User: The target is 3-ketoacyl-(acyl-carrier-protein) reductase.

Target sequence: MSLIKLLPVNVKSIYQSVAVVVPYFVERKSGVFLNTSSVAGTRVRPGQVFYGGTKGFLNTVTQGLAAEYGPQGLRFNSICPLRGKTGLLEMFSGVPDTPEERERFAQSVPLRRMSEPTDVANAAVYLASDEASFITGVNLPVDGGRLAV

Starting minibinder: QYKDYPGGRVVIDLEKLAKEADEDESEEERKRREKKLIKKVAIKKMKQMEAGLISSPTQLIILKLN

Predicted complex (target, then binder):
């Protein structure tokens, strides 16, 4: 996907969302914000340059908002999933999405599998919970260890 | 119990969720109910993303009790 299409989706929409909702939650001194980013925002691969850039933008914005609004009782974190979705992977990498390519990619992951929606959801539950009350400004990989190798 | 907004935003109002409970609900039961809702919403949004949409990043915006 070109930068022209990625900017409205991944960049402008985040700015608009923050501008609308942050003043409301600052008044209440309470709020937890969770964004989906990607491992591509930390380690960009060939074929993912501009997608990775928009996710890197989100990672930095997460940190900035956490620093700016932490004193107001707001927490901002991102979850950085392993991108295993077939259509997006093929478009940016040029590799067909086949069972063989999925297995090859999974073998590069320390936990030896692609992510599932529940992996991300479990992280979201934790980061939203009171158990994570001292956690803000984090771009948390949920990637089976992919970024560690 | 949550609101979907344009641009991938989802707002979950835990204050409202707490007010909708029976008076007998314990704090532990309330937190369990909150976590269940957050998990349900997050799974739904991740499945929507995996359906091939290059949509806005999912934003889960949660109003918590003070």

Reply: All structures and binding effects discussed here are computed predictions rather than measurements.

User: The first trial is E23→P, in a binder loop with no lasting target contact. Is the variant predicted to bind more strongly than the starting design?

Reply: No, it is predicted to be equivalent. Proline makes no lasting contact either. Binder R9 leaves target S17 and binder Q59 loses its hydrogen bond to target N35, at no apparent cost.

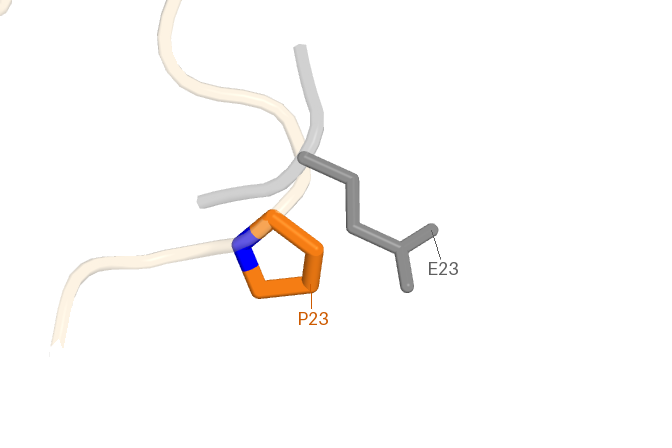
E23→P, with the old side chain gray and the new one orange; target residues, blue elsewhere, are too distant to draw. Here and below, any dashes link polar atoms that lie close in one sampled model; the description keeps to bonds found in a majority of the models.

User: Binder L65 only grazes target S30. Where does L65→A stand relative to the running best?

Reply: Level with it in the predictions. Alanine also grazes S30, so the larger side chain probably contributes little.

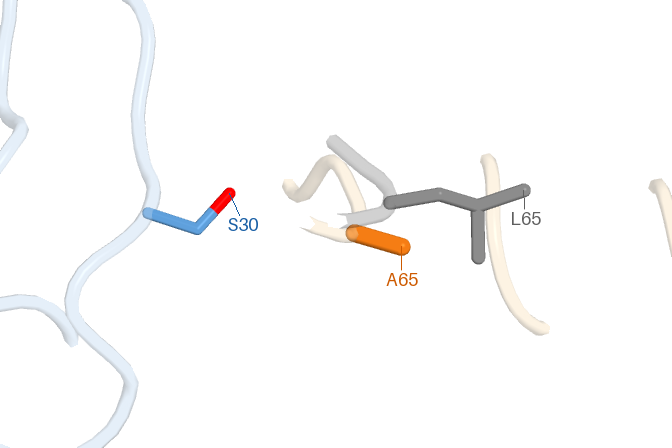
L65→A beside target S30.

User: Binder N66 hydrogen-bonds to the backbone of target R28. Is N66→D an upgrade or a downgrade?

Reply: Neither; a predicted sideways move. Aspartate only brushes R28, suggesting that this terminal hydrogen bond is dispensable.

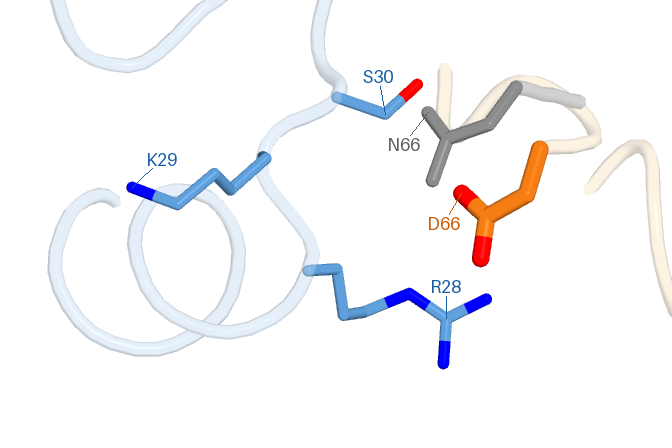
N66→D with target R28, K29 and S30.

User: Next come K31→N, K35→F, K47→Y and S56→M. Binder K31 and K35 form salt bridges with target D130 and E131, and K35 also touches target V125. Binder K47 rests on target P117, and S56 skims target V9 and N10. Does the set raise, lower or preserve binding?

Reply: It sharply lowers predicted binding. Both salt bridges disappear. Binder F35 meets target V125 and S129, Y47 stays on P117, and M56 grazes target S37, Y51 and K55. Lost charge pairing or added bulk could be responsible, but no substitution is isolated.

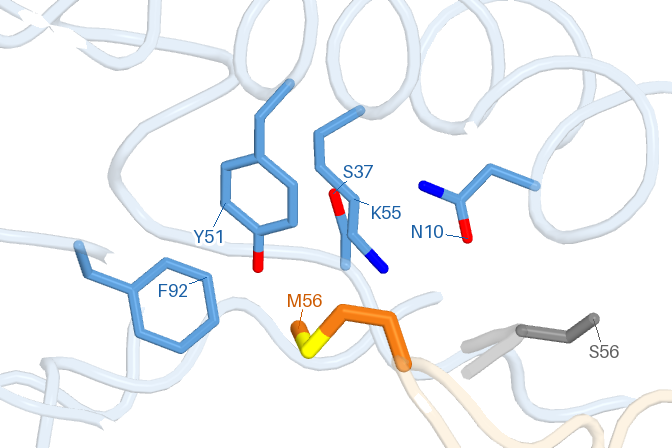
S56→M with target N10, S37, Y51, K55 and F92, the old binder laid onto the new pose.

User: Is K47→V alone, at the contact with target P117, stronger than the running best?

Reply: No, equivalent by prediction. Valine still lies against P117, which apparently needs no positive charge beside it.

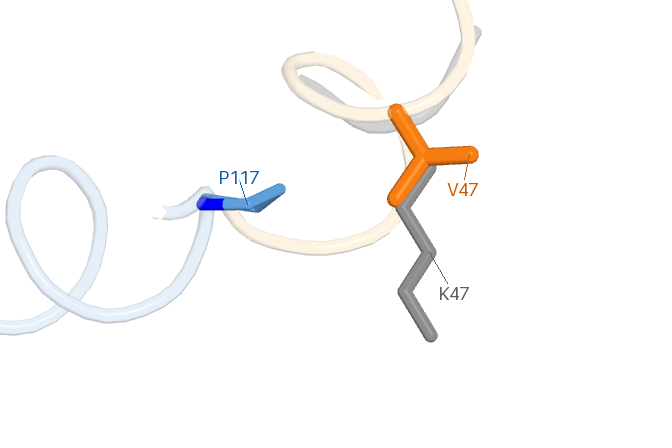
K47→V beside target P117.

User: Consider V11→F, K39→I, K47→R and L60→M. Binder V11 has no lasting contact, K39 hydrogen-bonds to target N122 and touches V125, and K47 meets P117. Binder L60 pairs with target L34 through backbone and side chain. Where does this variant stand?

Reply: Level with the running best, as modelled. Binder F11 reaches target F25, I39 trades the hydrogen bond for nonpolar contact with A121 and V125, and R47 and M60 keep the earlier contacts. The salt bridges from binder K31 and K35 vanish again, so their loss alone may not explain the earlier drop.

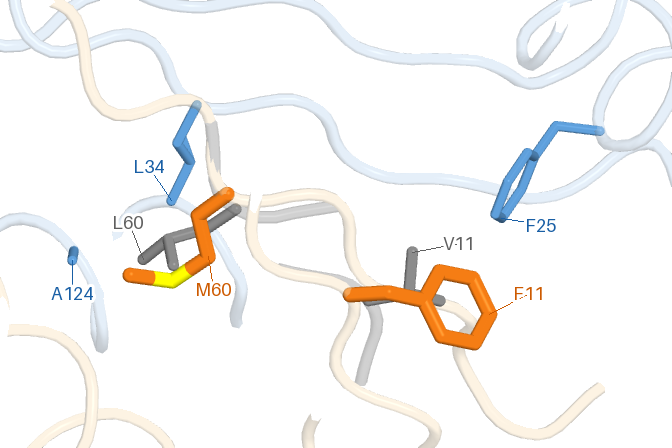
L60→M and V11→F with target F25, L34 and A124.

User: Now K39→R, I54→T, T58→V and I62→V. Binder K39 contacts target N122 and V125, while I54 has no lasting partner. Binder T58 and I62 make backbone hydrogen bonds to target T36 and V32, respectively. Upgrade or downgrade?

Reply: Neither, according to the prediction. Binder R39 keeps lysine's contacts and T54 stays unengaged. Binder V58 and V62 lose the backbone bonds, instead meeting target V9 and N10, and target F33, respectively. These contacts, and a new hydrogen bond between binder E50 and target T86, may compensate.

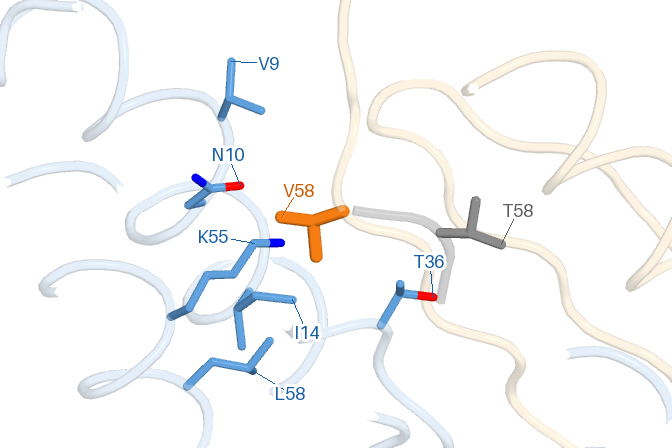
T58→V with target V9, N10, I14, T36, K55 and L58, the old binder laid onto the new pose.

User: Binder R9 lies against target S17. Does R9→Y raise, lower or preserve binding?

Reply: It preserves predicted binding. Tyrosine settles on target V21 instead, perhaps exchanging one modest contact for another.

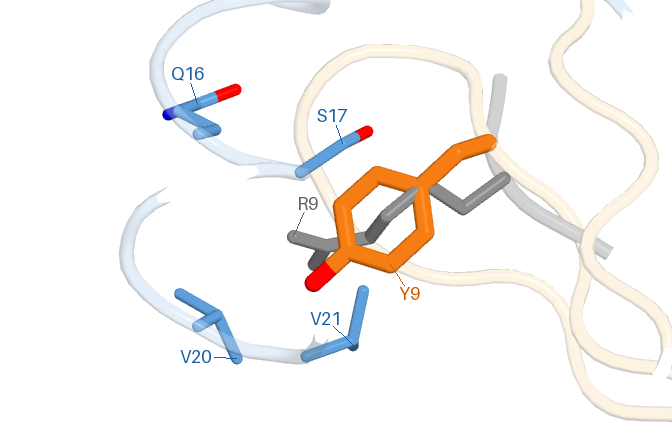
R9→Y with target Q16, S17, V20 and V21.

User: Take K47→N, P57→R, L60→D and L63→F. Binder K47 touches target P117, and P57 meets target N10, I14 and L58. Binder L60 pairs with target L34, and L63 contacts target F25 and R28. Is this variant stronger?

Reply: No, it is predicted to be far weaker. The binder shifts, and N47, R57 and D60 make only glancing contacts, while F63 meets target V21, F25 and F33. The backbone bond to L34 goes, as do the K31 and K35 salt bridges. Charges replacing nonpolar residues at 57 and 60 are plausible causes, though neither is tested alone.

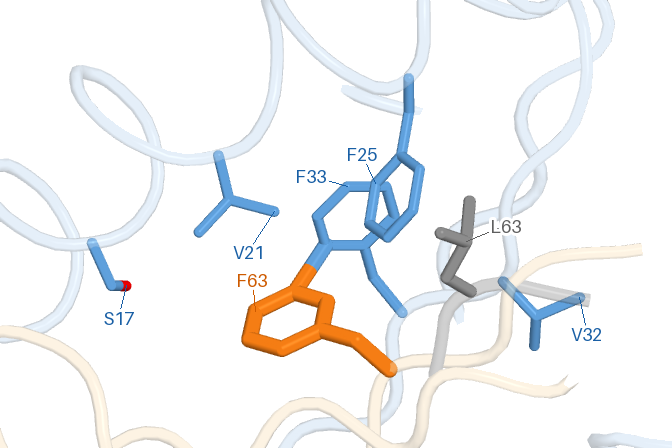
L63→F with target S17, V21, F25, V32 and F33, the old binder laid onto the new pose.

User: Binder S55 sits in a loop, skimming target V9 and N10. Where does S55→F stand?

Reply: Level with the running best in the model. The ring reaches target M1, V9 and L88, but binder R9 and L63 let go of target S17 and R28, possibly offsetting that gain.

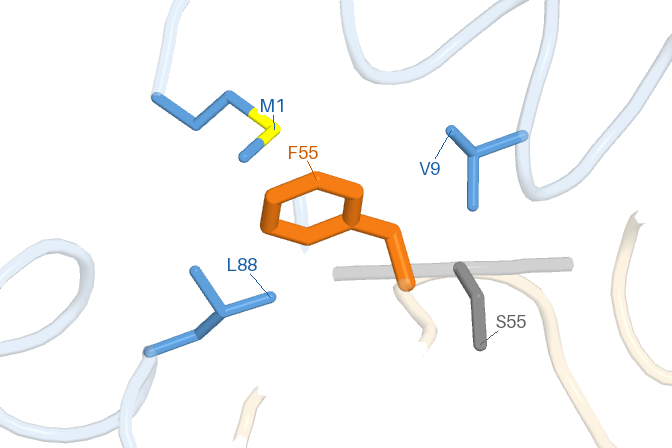
S55→F with target M1, V9 and L88.

User: Binder I62, in the third strand, has a backbone hydrogen bond with target V32. Is I62→P an upgrade or a downgrade?

Reply: A large predicted downgrade, with no reliable bound arrangement emerging. Proline lacks a backbone NH and fits poorly in a strand. Since the variant carrying valine here held level even without that bond, proline probably disrupts the strand more broadly.

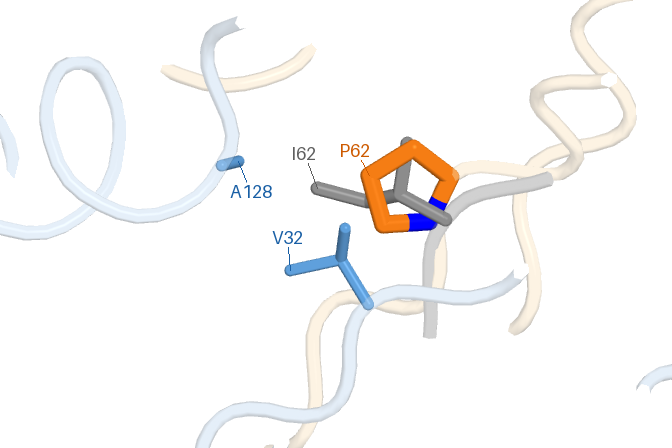
I62→P with target V32 and A128.

User: Binder Q59 touches target I14 and hydrogen-bonds to target S17 and N35. What does Q59→M do to binding?

Reply: It preserves it, by prediction. Methionine rests against N35 without those hydrogen bonds, which therefore seem optional.

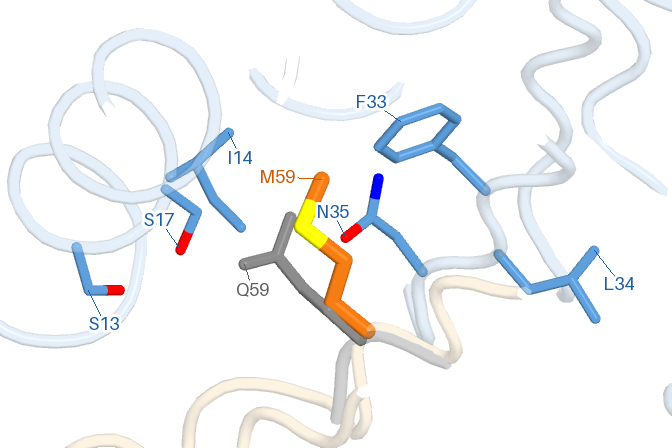
Q59→M with target S13, I14, S17, F33, L34 and N35.

User: Binder L60 has both a backbone hydrogen bond and side-chain contact with target L34. Is L60→F stronger than the running best?

Reply: Yes, it is predicted to be stronger and becomes the running best. Phenylalanine keeps both interactions. Binder I62 now leans on target V32, and binder R9 hydrogen-bonds to the backbone of target S13. The ring likely covers this nonpolar patch more fully.

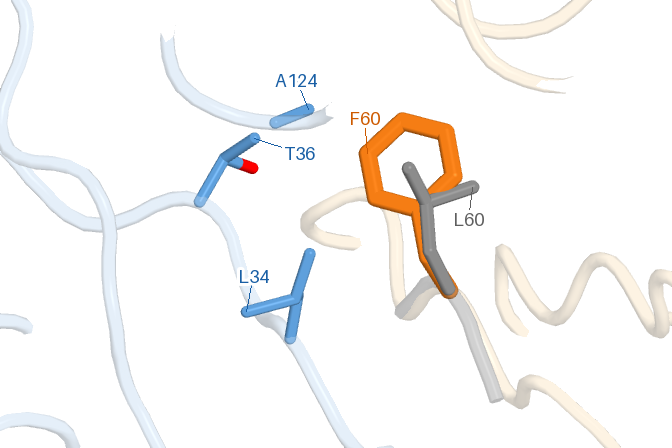
L60→F with target L34, T36 and A124.

User: Binder T58 hydrogen-bonds through its backbone to target T36. Where does T58→N stand against the F60 design?

Reply: Behind it in predicted binding. Asparagine keeps those bonds, but binder R9 and K64 lose hydrogen bonds to target S13 and R28. The local contacts do not explain the drop, though losing threonine's branched, strand-favoring shape might.

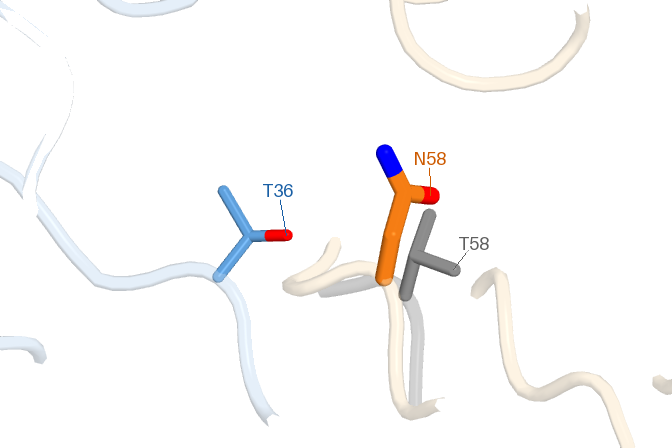
T58→N beside target T36.

User: What about I38→V with T58→I? Binder I38 sits against target V125, and T58 bonds to target T36. Upgrade or downgrade?

Reply: A predicted upgrade, and both substitutions are carried forward. Binder V38 still touches V125, while I58 keeps the backbone bonds and adds side-chain contact with T36. Binder I62 also reaches target L34. Isoleucine's branched, nonpolar shape may suit the strand pairing, but the two substitutions cannot be credited separately.

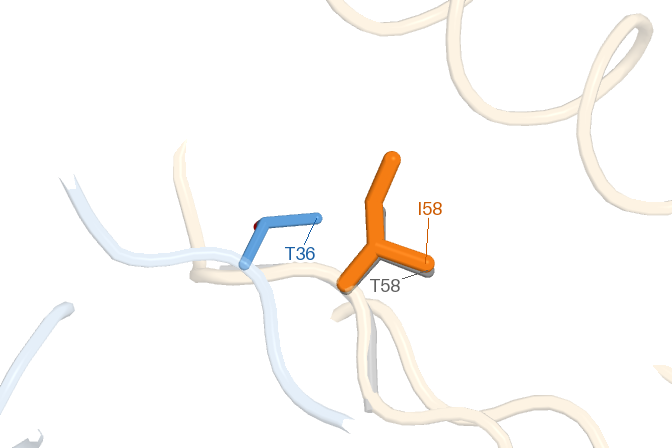
T58→I beside target T36.

User: Binder M49, in the second helix, brushes target T36 and K85. Does M49→Q raise, lower or preserve binding?

Reply: Predicted binding is preserved, and the running best stays. Glutamine only skims T36, consistent with a peripheral position.

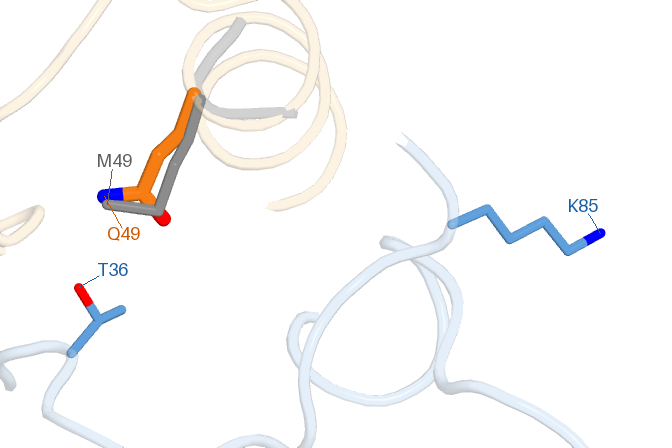
M49→Q with target T36 and K85.

User: Binder A42 faces target A121, and binder K47 rests on target P117. Are A42→L and K47→L together stronger?

Reply: No, far weaker in the prediction. Binder L42 contacts target A121 and A124, and L47 stays on P117, but binder I58 and I62 lose side-chain contact with target T36 and V32. Position 47 tolerated valine, so I suspect that leucine at 42 crowds the helix against the target and disturbs the strand, though it is not tested alone.

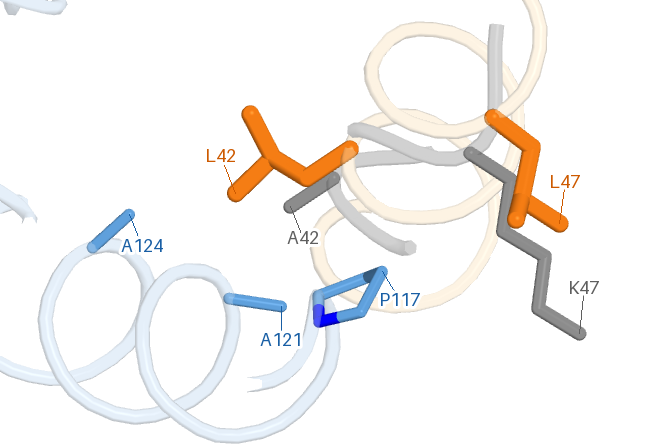
A42→L and K47→L with target P117, A121 and A124.

User: Consider Y5→L, S56→G, I61→A and L63→I. Binder Y5 has no lasting contact, and S56 grazes target V9 and S13. Binder I61 meets target V21, F25 and F33, and L63 touches target Y24 and R28. Where does this variant stand?

Reply: Ahead of the running best in predicted binding, so all four are kept. Binder L5 stays unengaged, G56 grazes target V9 and N10, A61 retains only V21, and I63 keeps Y24 and R28. The contacts do not explain the gain. A smaller residue at 61 or a more flexible loop might let the strand settle, but neither is isolated.

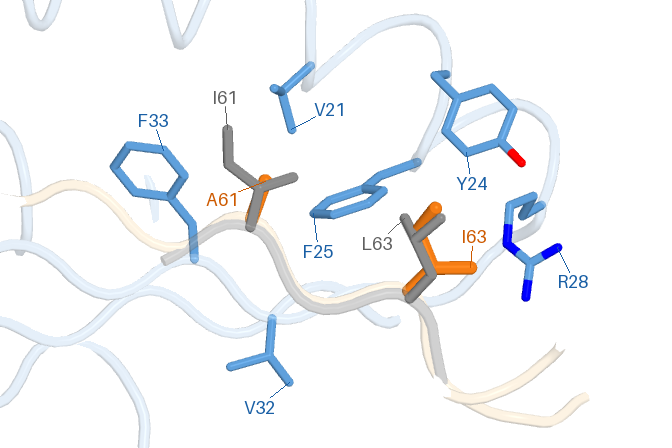
I61→A and L63→I with target V21, Y24, F25, R28, V32 and F33.

User: Which design is best overall?

Reply: That last variant, predicted to bind far better than the start, with a confidently modelled interface. It carries Y5→L, I38→V, S56→G, T58→I, L60→F, I61→A and L63→I.

Final sequence: QYKDLPGGRVVIDLEKLAKEADEDESEEERKRREKKLVKKVAIKKMKQMEAGLISGPIQFAIIKLN

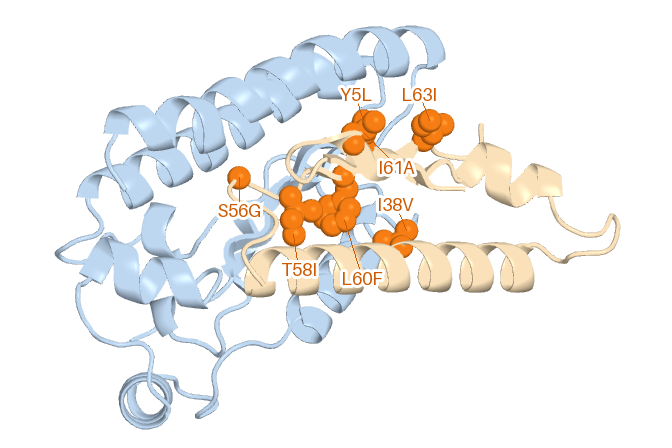
The final complex, with the target pale blue, the binder pale orange and side chains that differ from the start as orange spheres.

User: What does this target want from a binder?

Reply: The predictions favor an edge strand whose backbone, at binder positions 58, 60 and 62, pairs with target T36, L34 and V32. Phenylalanine at 60 is the one gain traced to a single substitution. Branched, nonpolar side chains suit 58 and 62, and the best design has alanine at 61 and isoleucine at 63, facing target V21, Y24 and R28.

They also favor a helix lying across target P117 to V125, with nonpolar residues at binder 38, 43 and 46 and a small one at 42. Binder K31, K35 and K64 complement target D130 and E131, although the first two salt bridges can be lost in some combinations. Binder positions 23, 49, 55, 65 and 66 each tolerate the substitution tried.

The predictions argue against proline at 62 and asparagine at 58. Less certainly, because these came alongside other substitutions, they disfavor bulk at 42 and charges at 57 and 60.